The target is a bacterial DUSAM domain-containing protein: MPEHRTWHEIRELNRRVTDLGEPLVLTDENRALLTNTASEVAITPREVTQALQDDVSAAALLKEIAKRIRVGSRRLSRAITEAIKHQEAGDLDAARAPFLELLNVEVVPFYRELAQVQLDALDEP

The starting binder is a nanobody, numbered sequentially along its chain: QLQLVESGGGLVQAGGSMRLSCAASRNIFDFYMGWHRQAPGKQRELVAKILARSTDYADSVKGRFTISRDNTKNTVYLQMNSLKVEDTAVYYCAAIDIPDGDYYWGQGTQVTVSS

Folding the sequences together gives this model.
Amino acid sequence: MPEHRTWHEIRELNRRVTDLGEPLVLTDENRALLTNTASEVAITPREVTQALQDDVSAAALLKEIAKRIRVGSRRLSRAITEAIKHQEAGDLDAARAPFLELLNVEVVPFYRELAQVQLDALDEP
Amino acid sequence: QLQLVESGGGLVQAGGSMRLSCAASRNIFDFYMGWHRQAPGKQRELVAKILARSTDYADSVKGRFTISRDNTKNTVYLQMNSLKVEDTAVYYCAAIDIPDGDYYWGQGTQVTVSS
């Protein structure tokens, strides 16, 4: 079972910067937050290094991190909802399909791991 | 906001069974749902968690406890079998919002296992 992830801080920072227009200040704390969270959503260290060269690209990095979390969460939610409908109908092959489709497009390891755990649970007798 | 209400606790003889329920105020498809417990003088510990079909358990309860959900009732259950005195604790229902990591807790229900 994957460990619970806590992305509250990065999503709150994105809300303040992107939605409320606050300047992104590249303190040591914010640099670490961006760097660590980027790695969790499959953004390479080279991309992070390049993004942290200036405030504009750093804000774009922040926005991309938040987007991957939001899109991945919603993709997983849809897959779970569809799978439950098929499970309740007794069609386990159809219940697997949403998770297989997720694995074809999702890059974020946490969401991929959760989808795989669901597939494994469906395959157990 | 998500509100959680536990029920089903009480007094039970060692070796007995008990089923806890956790009713949620809305659908819980997107939440890790779980049960935690806190014995007197100890820290709160995870007992069981569920996301969709995937379940996980603390080693101390594997094979004896079963977490399940009824999506039509927005309810999560903990079936506790072969109860031991050391299972005595306040049991808390928990829900974790996956993207934000925010915890939502119920008020807890006391389970007392007598020898």

All structures and outcomes here come from computation, not from experiment.

The first trial makes four substitutions in the binder: F29M, L51Y, D56I and I98T. F29 rests on target I84, L51 lies against target I80 and L114, D56 grazes target M1, and I98 meets target F110. Compared with the starting design, the variant is predicted to bind more weakly. It cannot be placed reliably on the target. Disturbing three hydrophobic contacts at once may be the cause, but no single substitution can be blamed. The starting sequence remains the working design, which changes only when a trial improves on it.

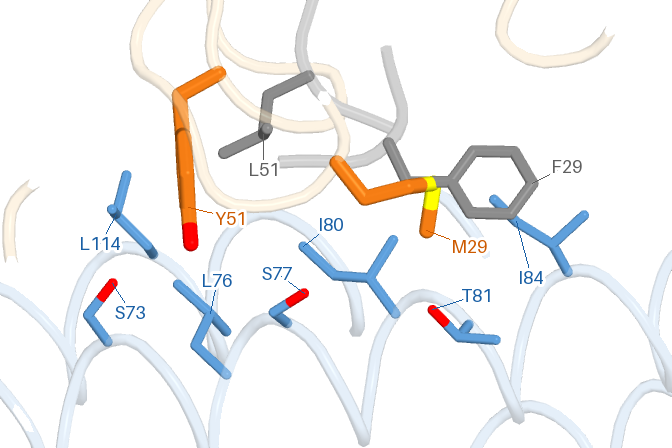
Binder L51Y and F29M near target I80, I84 and L114, with old side chains gray, new ones orange and target residues blue. Here and below, any dashes link polar atoms that lie close in one sampled model; the description keeps to bonds found in a majority of the models.

Next the binder is altered by K49I, at a CDR2 lysine that leans on target M1. Its predicted grip loosens, and no dependable binding arrangement emerges. A shorter, branched isoleucine may be unable to replace the reach or charge of lysine.

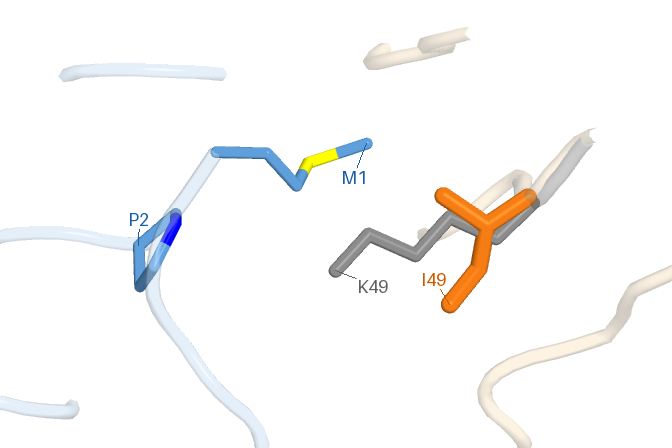
K49I, laid onto the earlier design's pose, beside target M1 and P2.

L51H and D100A come together. Binder L51 touches target I80 and L114, while D100 in CDR3 forms a salt bridge with target R11. The computed effect on binding is negative, and the variant's position is uncertain. A polar histidine may suit the hydrophobic patch poorly, or alanine may offer R11 too little contact.

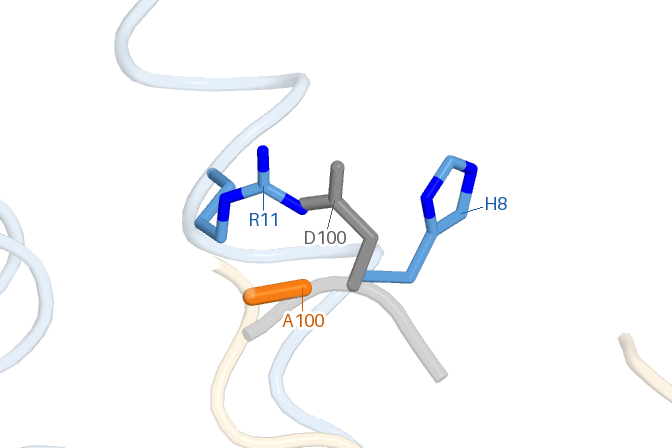
D100A with target H8 and R11.

The next trial combines Y32V, A52Q, S54K and P99K. Binder Y32, A52 and P99 contact target L114, I80 and R11 respectively, and S54 skims target V117, Q118 and A121. Swap these in and the nanobody ends up a weaker predicted binder, with no clear placement. A lysine near R11 could be repelled, though the other three substitutions may matter as much.

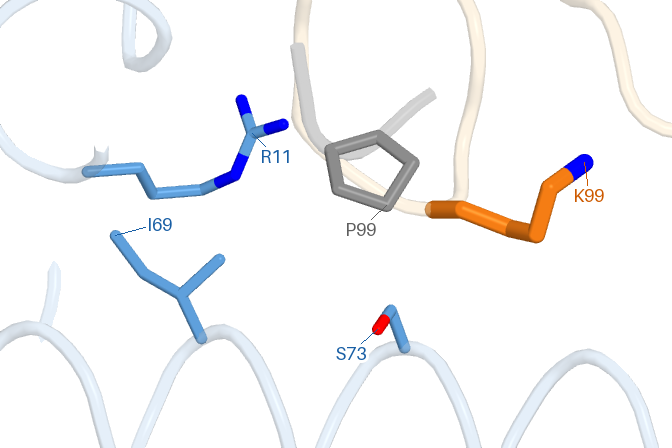
P99K with target R11, I69 and S73.

G101R puts a long, positively charged side chain on a CDR3 position that only brushes target H4 and R5. As a result, predicted affinity is gained. R101 lies against target H4, W7 and F110, hydrogen-bonds to the backbone of R5 and forms a salt bridge with E40. Nearby, binder I98 shifts from target F110 to Y111, and P99 leaves target R11. Arginine probably fits because it can lie along aromatic rings while its tip reaches polar partners. G101R enters the working design.

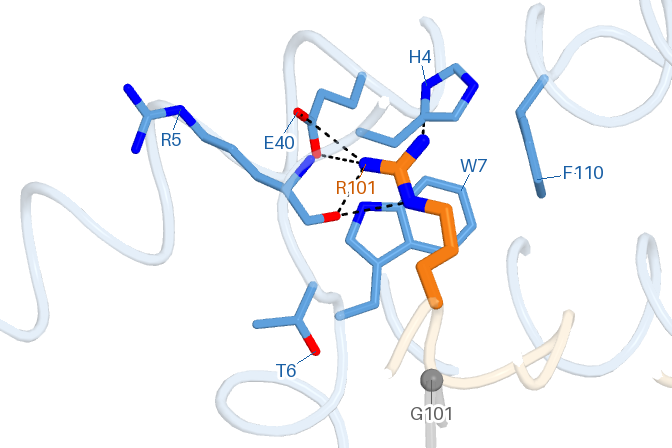
G101R among target H4, R5, W7, E40 and F110.

R101F replaces that arginine, with its aromatic neighbors and its bridge to target E40, by a phenylalanine. Edited this way, the binder is expected to bind far less strongly, and it has no trustworthy modelled position. A ring might suit target W7 and F110, but it can supply neither the salt bridge nor the hydrogen bond, which suggests that hydrophobic bulk is not enough here.

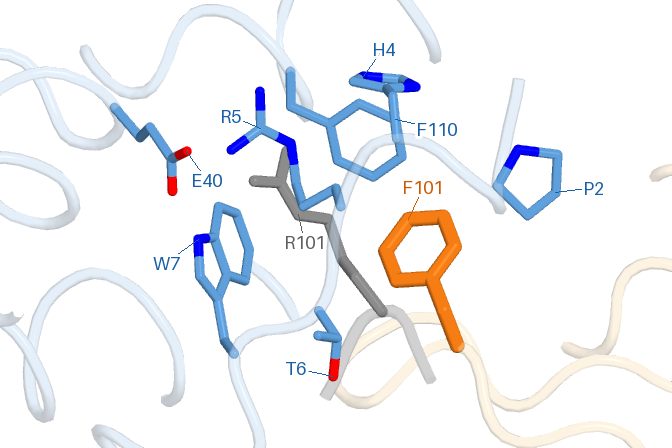
R101F among target H4, W7, E40 and F110.

P99E changes a CDR3 proline that now sits against target S73. Set against the working design, the variant is predicted to bind more tightly. E99 keeps the S73 contact and adds packing and a salt bridge with target R11, while binder I98 trades its packing against target Y111 for a backbone hydrogen bond. The charge pair is the likely benefit, perhaps helped by freeing the backbone from proline. P99E is carried forward.

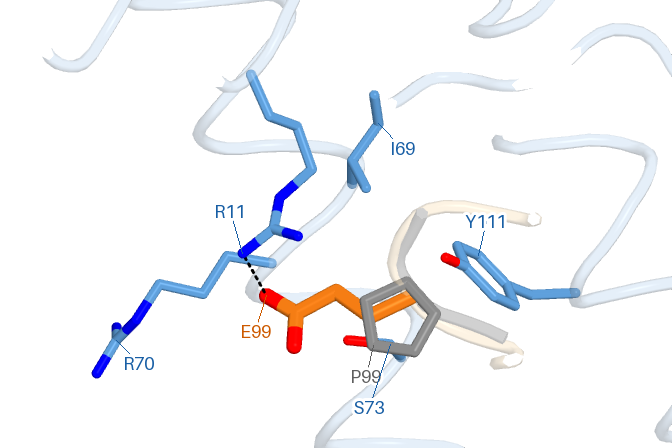
P99E with target R11, S73 and Y111.

The binder is then altered by S54D and D100Y. S54 lies at the edge of target V117, Q118 and A121, and D100 pairs with target R11 while its backbone bonds to T6, W7 and H8. The modelled grip loosens. D54 meets V117, and Y100 rests on H8 and R11 without the salt bridge or the backbone bond to H8. Binder F29 also loses target I80 and T81. A bulky ring or a charge beside valine may unsettle the fit, but the trial cannot separate them.

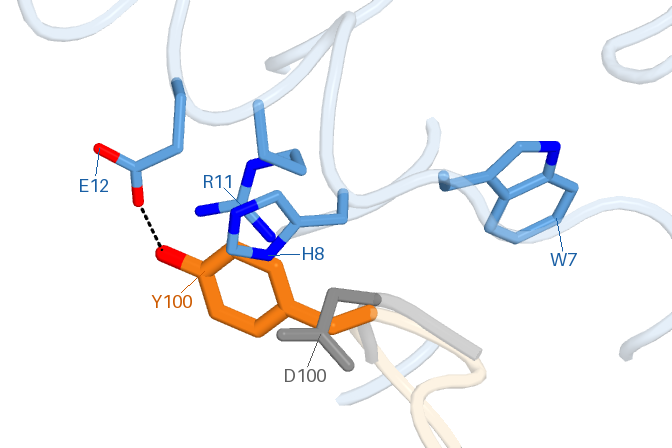
D100Y with target W7, H8, R11 and E12.

R101T shortens the binder side chain that spans target H4, W7 and F110 and bonds to R5 and E40. The predicted effect on binding is strongly negative. T101 still touches W7 and F110 and hydrogen-bonds to the W7 backbone, but the links to H4, R5 and E40 are gone. Together with phenylalanine and glycine, this points to a need for both length and positive charge.

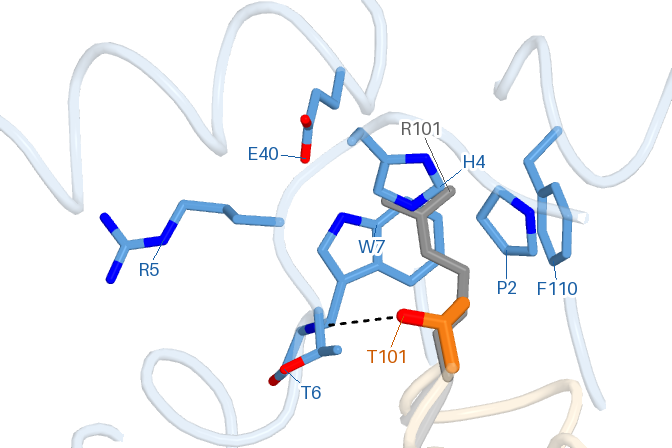
R101T among target R5, W7, E40 and F110.

D30N, D97V, R101G and Y103E are tried as a group. Binder D30 hydrogen-bonds to target S77, D97 has no lasting partner, R101 reaches target E40, and Y103 rests on target P2. With these swapped in, the nanobody ends up a much weaker predicted binder that cannot be positioned with confidence. Losing the arginine is a likely cause, given the single substitutions there, although the others may contribute.

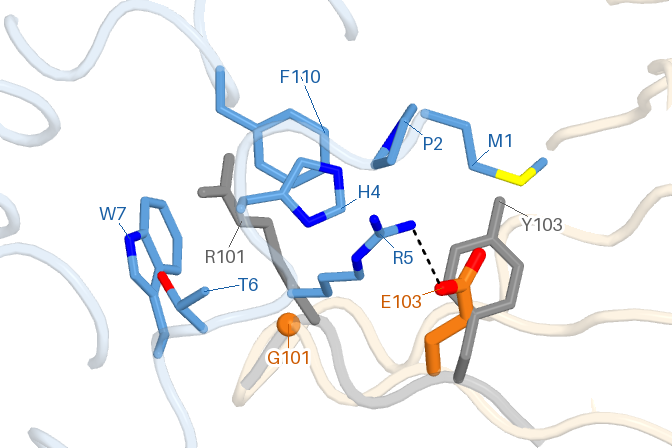
R101G and Y103E with target P2, H4, W7 and F110.

E99F exchanges the binder glutamate that contacts target R11 and S73 for an aromatic residue. As a result, computed affinity is lost. The phenylalanine keeps only the S73 contact, which supports the idea that glutamate contributes by pairing with R11.

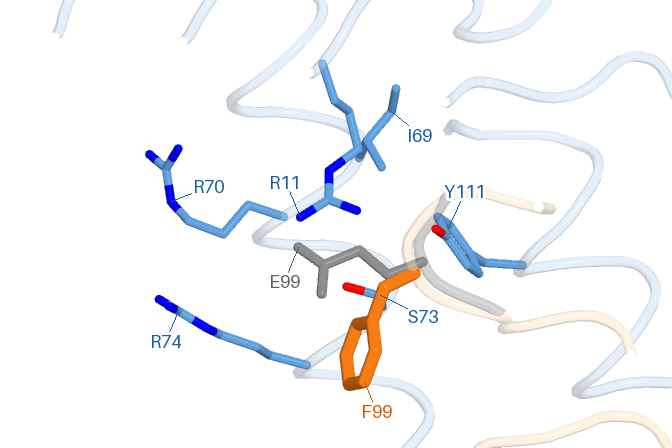
E99F with target R11, R70 and S73.

A52H enlarges a CDR2 residue that lightly touches target I80 and Q118. With this substitution, the binder is expected to bind about as strongly as before. H52 settles against target I80 and I84, and binder I98 picks up target L114. The added contacts bring no evident benefit, so the working design keeps alanine.

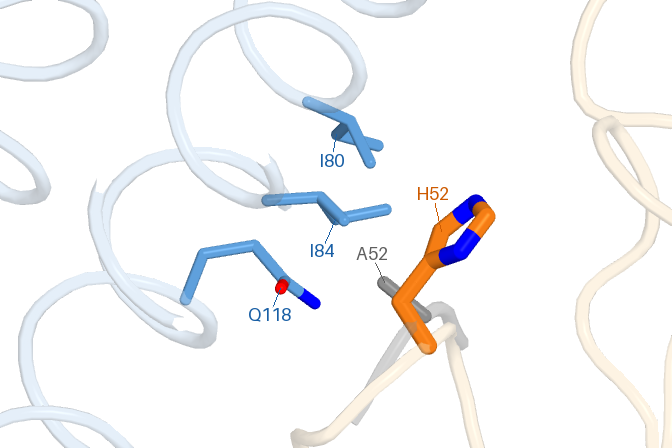
A52H with target I80, I84 and Q118.

R53L and D100T each remove a charge. In the working design, R53 forms a salt bridge with target E88, and D100 forms one with target R11. The variant is predicted to bind more tightly than that design. L53 nestles against target I84 and L122, with a backbone hydrogen bond to Q118. T100 still touches R11 and keeps backbone bonds to target T6 and W7, though not H8. Leucine's hydrophobic packing may outweigh the lost bridges, but neither substitution is tested alone. Both are carried forward.

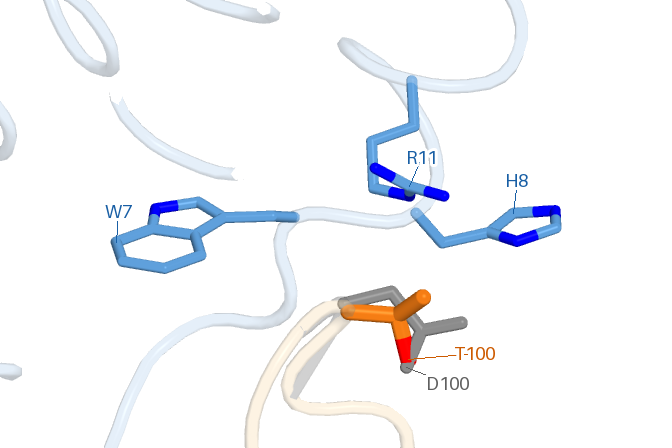
D100T with target W7, H8 and R11.

Now the binder is altered by F29I, D30E, S54T and E99M. F29 covers target I80, T81 and I84, D30 bonds to target S77, S54 touches target V117, and E99 pairs with target R11. The predicted grip loosens. E30 keeps its hydrogen bond and T54 adds contacts with target Q118 and A121, but I29 hardly reaches its patch and M99 touches R11 without a salt bridge. Those two losses plausibly outweigh the gains.

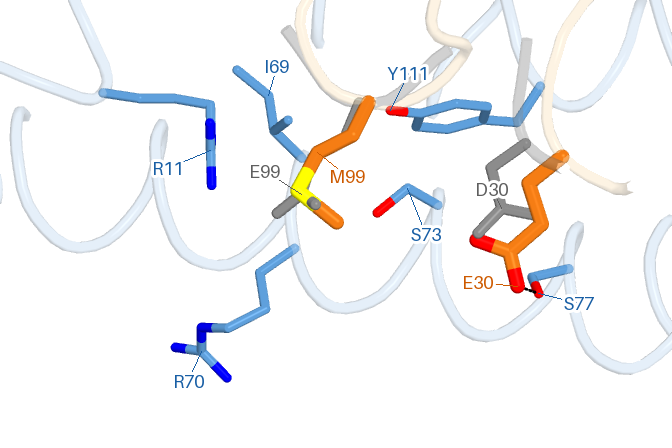
E99M and D30E with target R11, S73 and S77.

S54A removes the hydroxyl from the binder serine beside target V117. The computed effect on binding is about neutral. A54 contacts target V117 and Q118, so the hydroxyl seems dispensable, and the working design stays as it is.

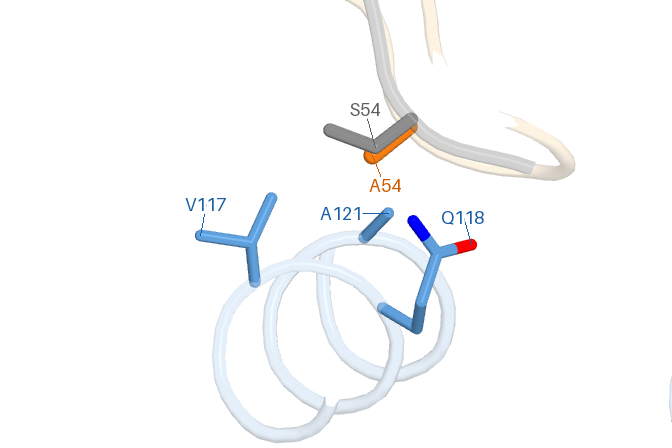
S54A with target V117, Q118 and A121.

S54A is next paired with D102V. Binder S54 touches target V117, and D102 in CDR3 hydrogen-bonds to target T6. Swap in both and the nanobody is predicted to bind much like the working design. A54 holds on to V117, V102 only grazes target T6 and H8, and binder T100 loses its backbone bond to T6. These bonds to T6 appear to matter little. The pair is not adopted.

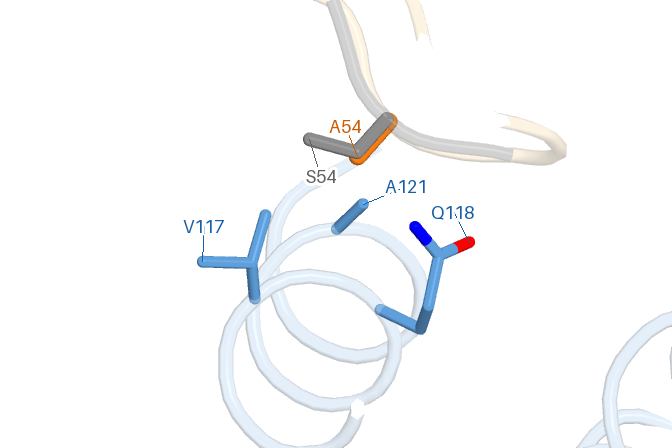
S54A, from the paired substitution, beside target V117, Q118 and A121.

Another trial joins A52G and I96L to S54A and D102V. Binder A52 rests on target I80, I96 has no consistent target contact, and S54 and D102 meet target V117 and T6. As a result of the four, predicted affinity is gained. A54 contacts V117 and Q118, and V102 now sits against T6 and H8, while G52 and L96 only brush the target. Binder F29 adds target S77, and L53 adds target A83. Since S54A with D102V is neutral, the gain seems to need G52, L96 or both, perhaps because they let the loops settle differently. All four enter the working design.

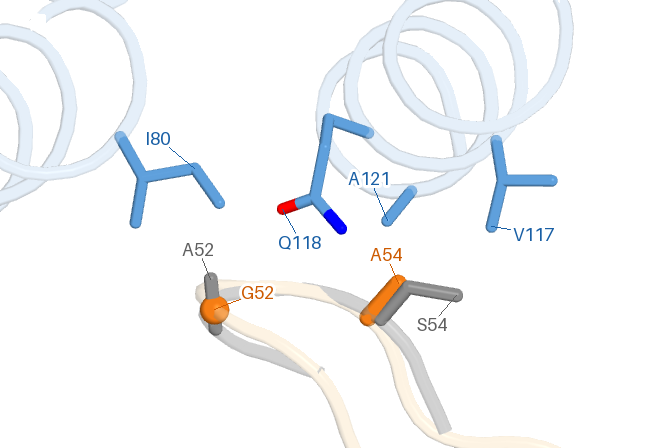
S54A and A52G with target I80, V117, Q118 and A121.

L53I moves the branch point of the binder side chain that lies on target A83, I84 and L122. So edited, the binder is expected to bind about as strongly. I53 keeps those contacts and the backbone bond to target Q118, and adds target Q87. The patch seems to accept either aliphatic shape, and leucine stays.

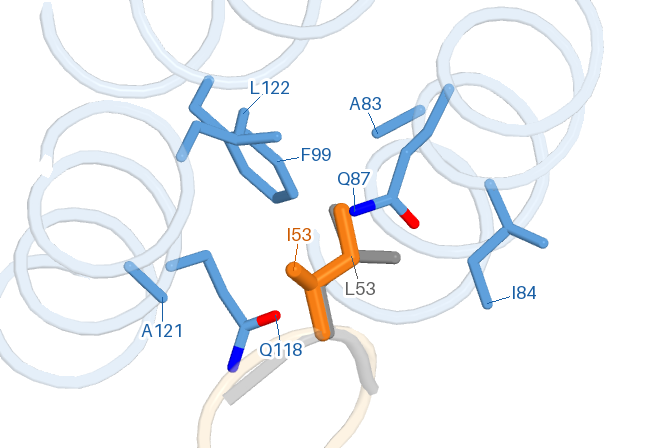
L53I with target A83, I84, Q87 and L122.

The best design overall carries A52G, R53L, S54A, I96L, P99E, D100T, G101R and D102V. It is predicted to bind far better than the starting design, and its interface is modelled with confidence.

Its sequence is: QLQLVESGGGLVQAGGSMRLSCAASRNIFDFYMGWHRQAPGKQRELVAKILGLATDYADSVKGRFTISRDNTKNTVYLQMNSLKVEDTAVYYCAALDIETRVYYWGQGTQVTVSS

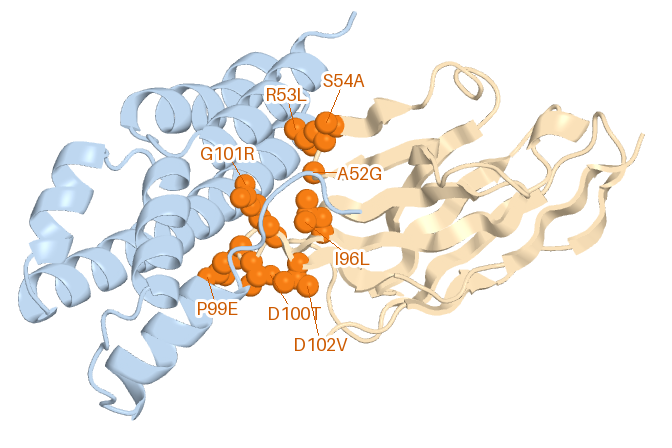
The whole final complex, with the target pale blue, the binder pale orange and the side chains that differ from the start as orange spheres.

The predictions favor a binder that engages two regions of this target. In the first, around the target's N-terminal segment, CDR3 supplies well-placed charges. The clearest preference is arginine at binder position 101, lying along target H4, W7 and F110 and reaching E40. Glutamate at 99 is also favored, paired with target R11. Around them, threonine at 100 keeps a backbone bond to target W7, valine at 102 meets target T6 and H8, and tyrosine at 103 covers target P2.

The second region is a largely hydrophobic helical surface that includes target I80, I84, L114, V117 and L122. The favored design covers it with binder F29, Y32, L51 and I98, plus leucine or isoleucine at 53. Hydrogen bonds run from binder D30 to target S77 and from the backbone at 51 and 53 to target Q118. Small residues suffice at 52 and 54. Support for many of these choices is indirect, since they change only in groups.

The predictions argue against trading binder R101 for a short or aromatic residue, removing the acid at 99, or putting isoleucine in place of K49. More tentatively, they disfavor replacing the ring at 29, putting polar aromatics at 51, or placing tyrosine at 100. Extra contacts alone, as with histidine at 52, do not ensure better predicted binding.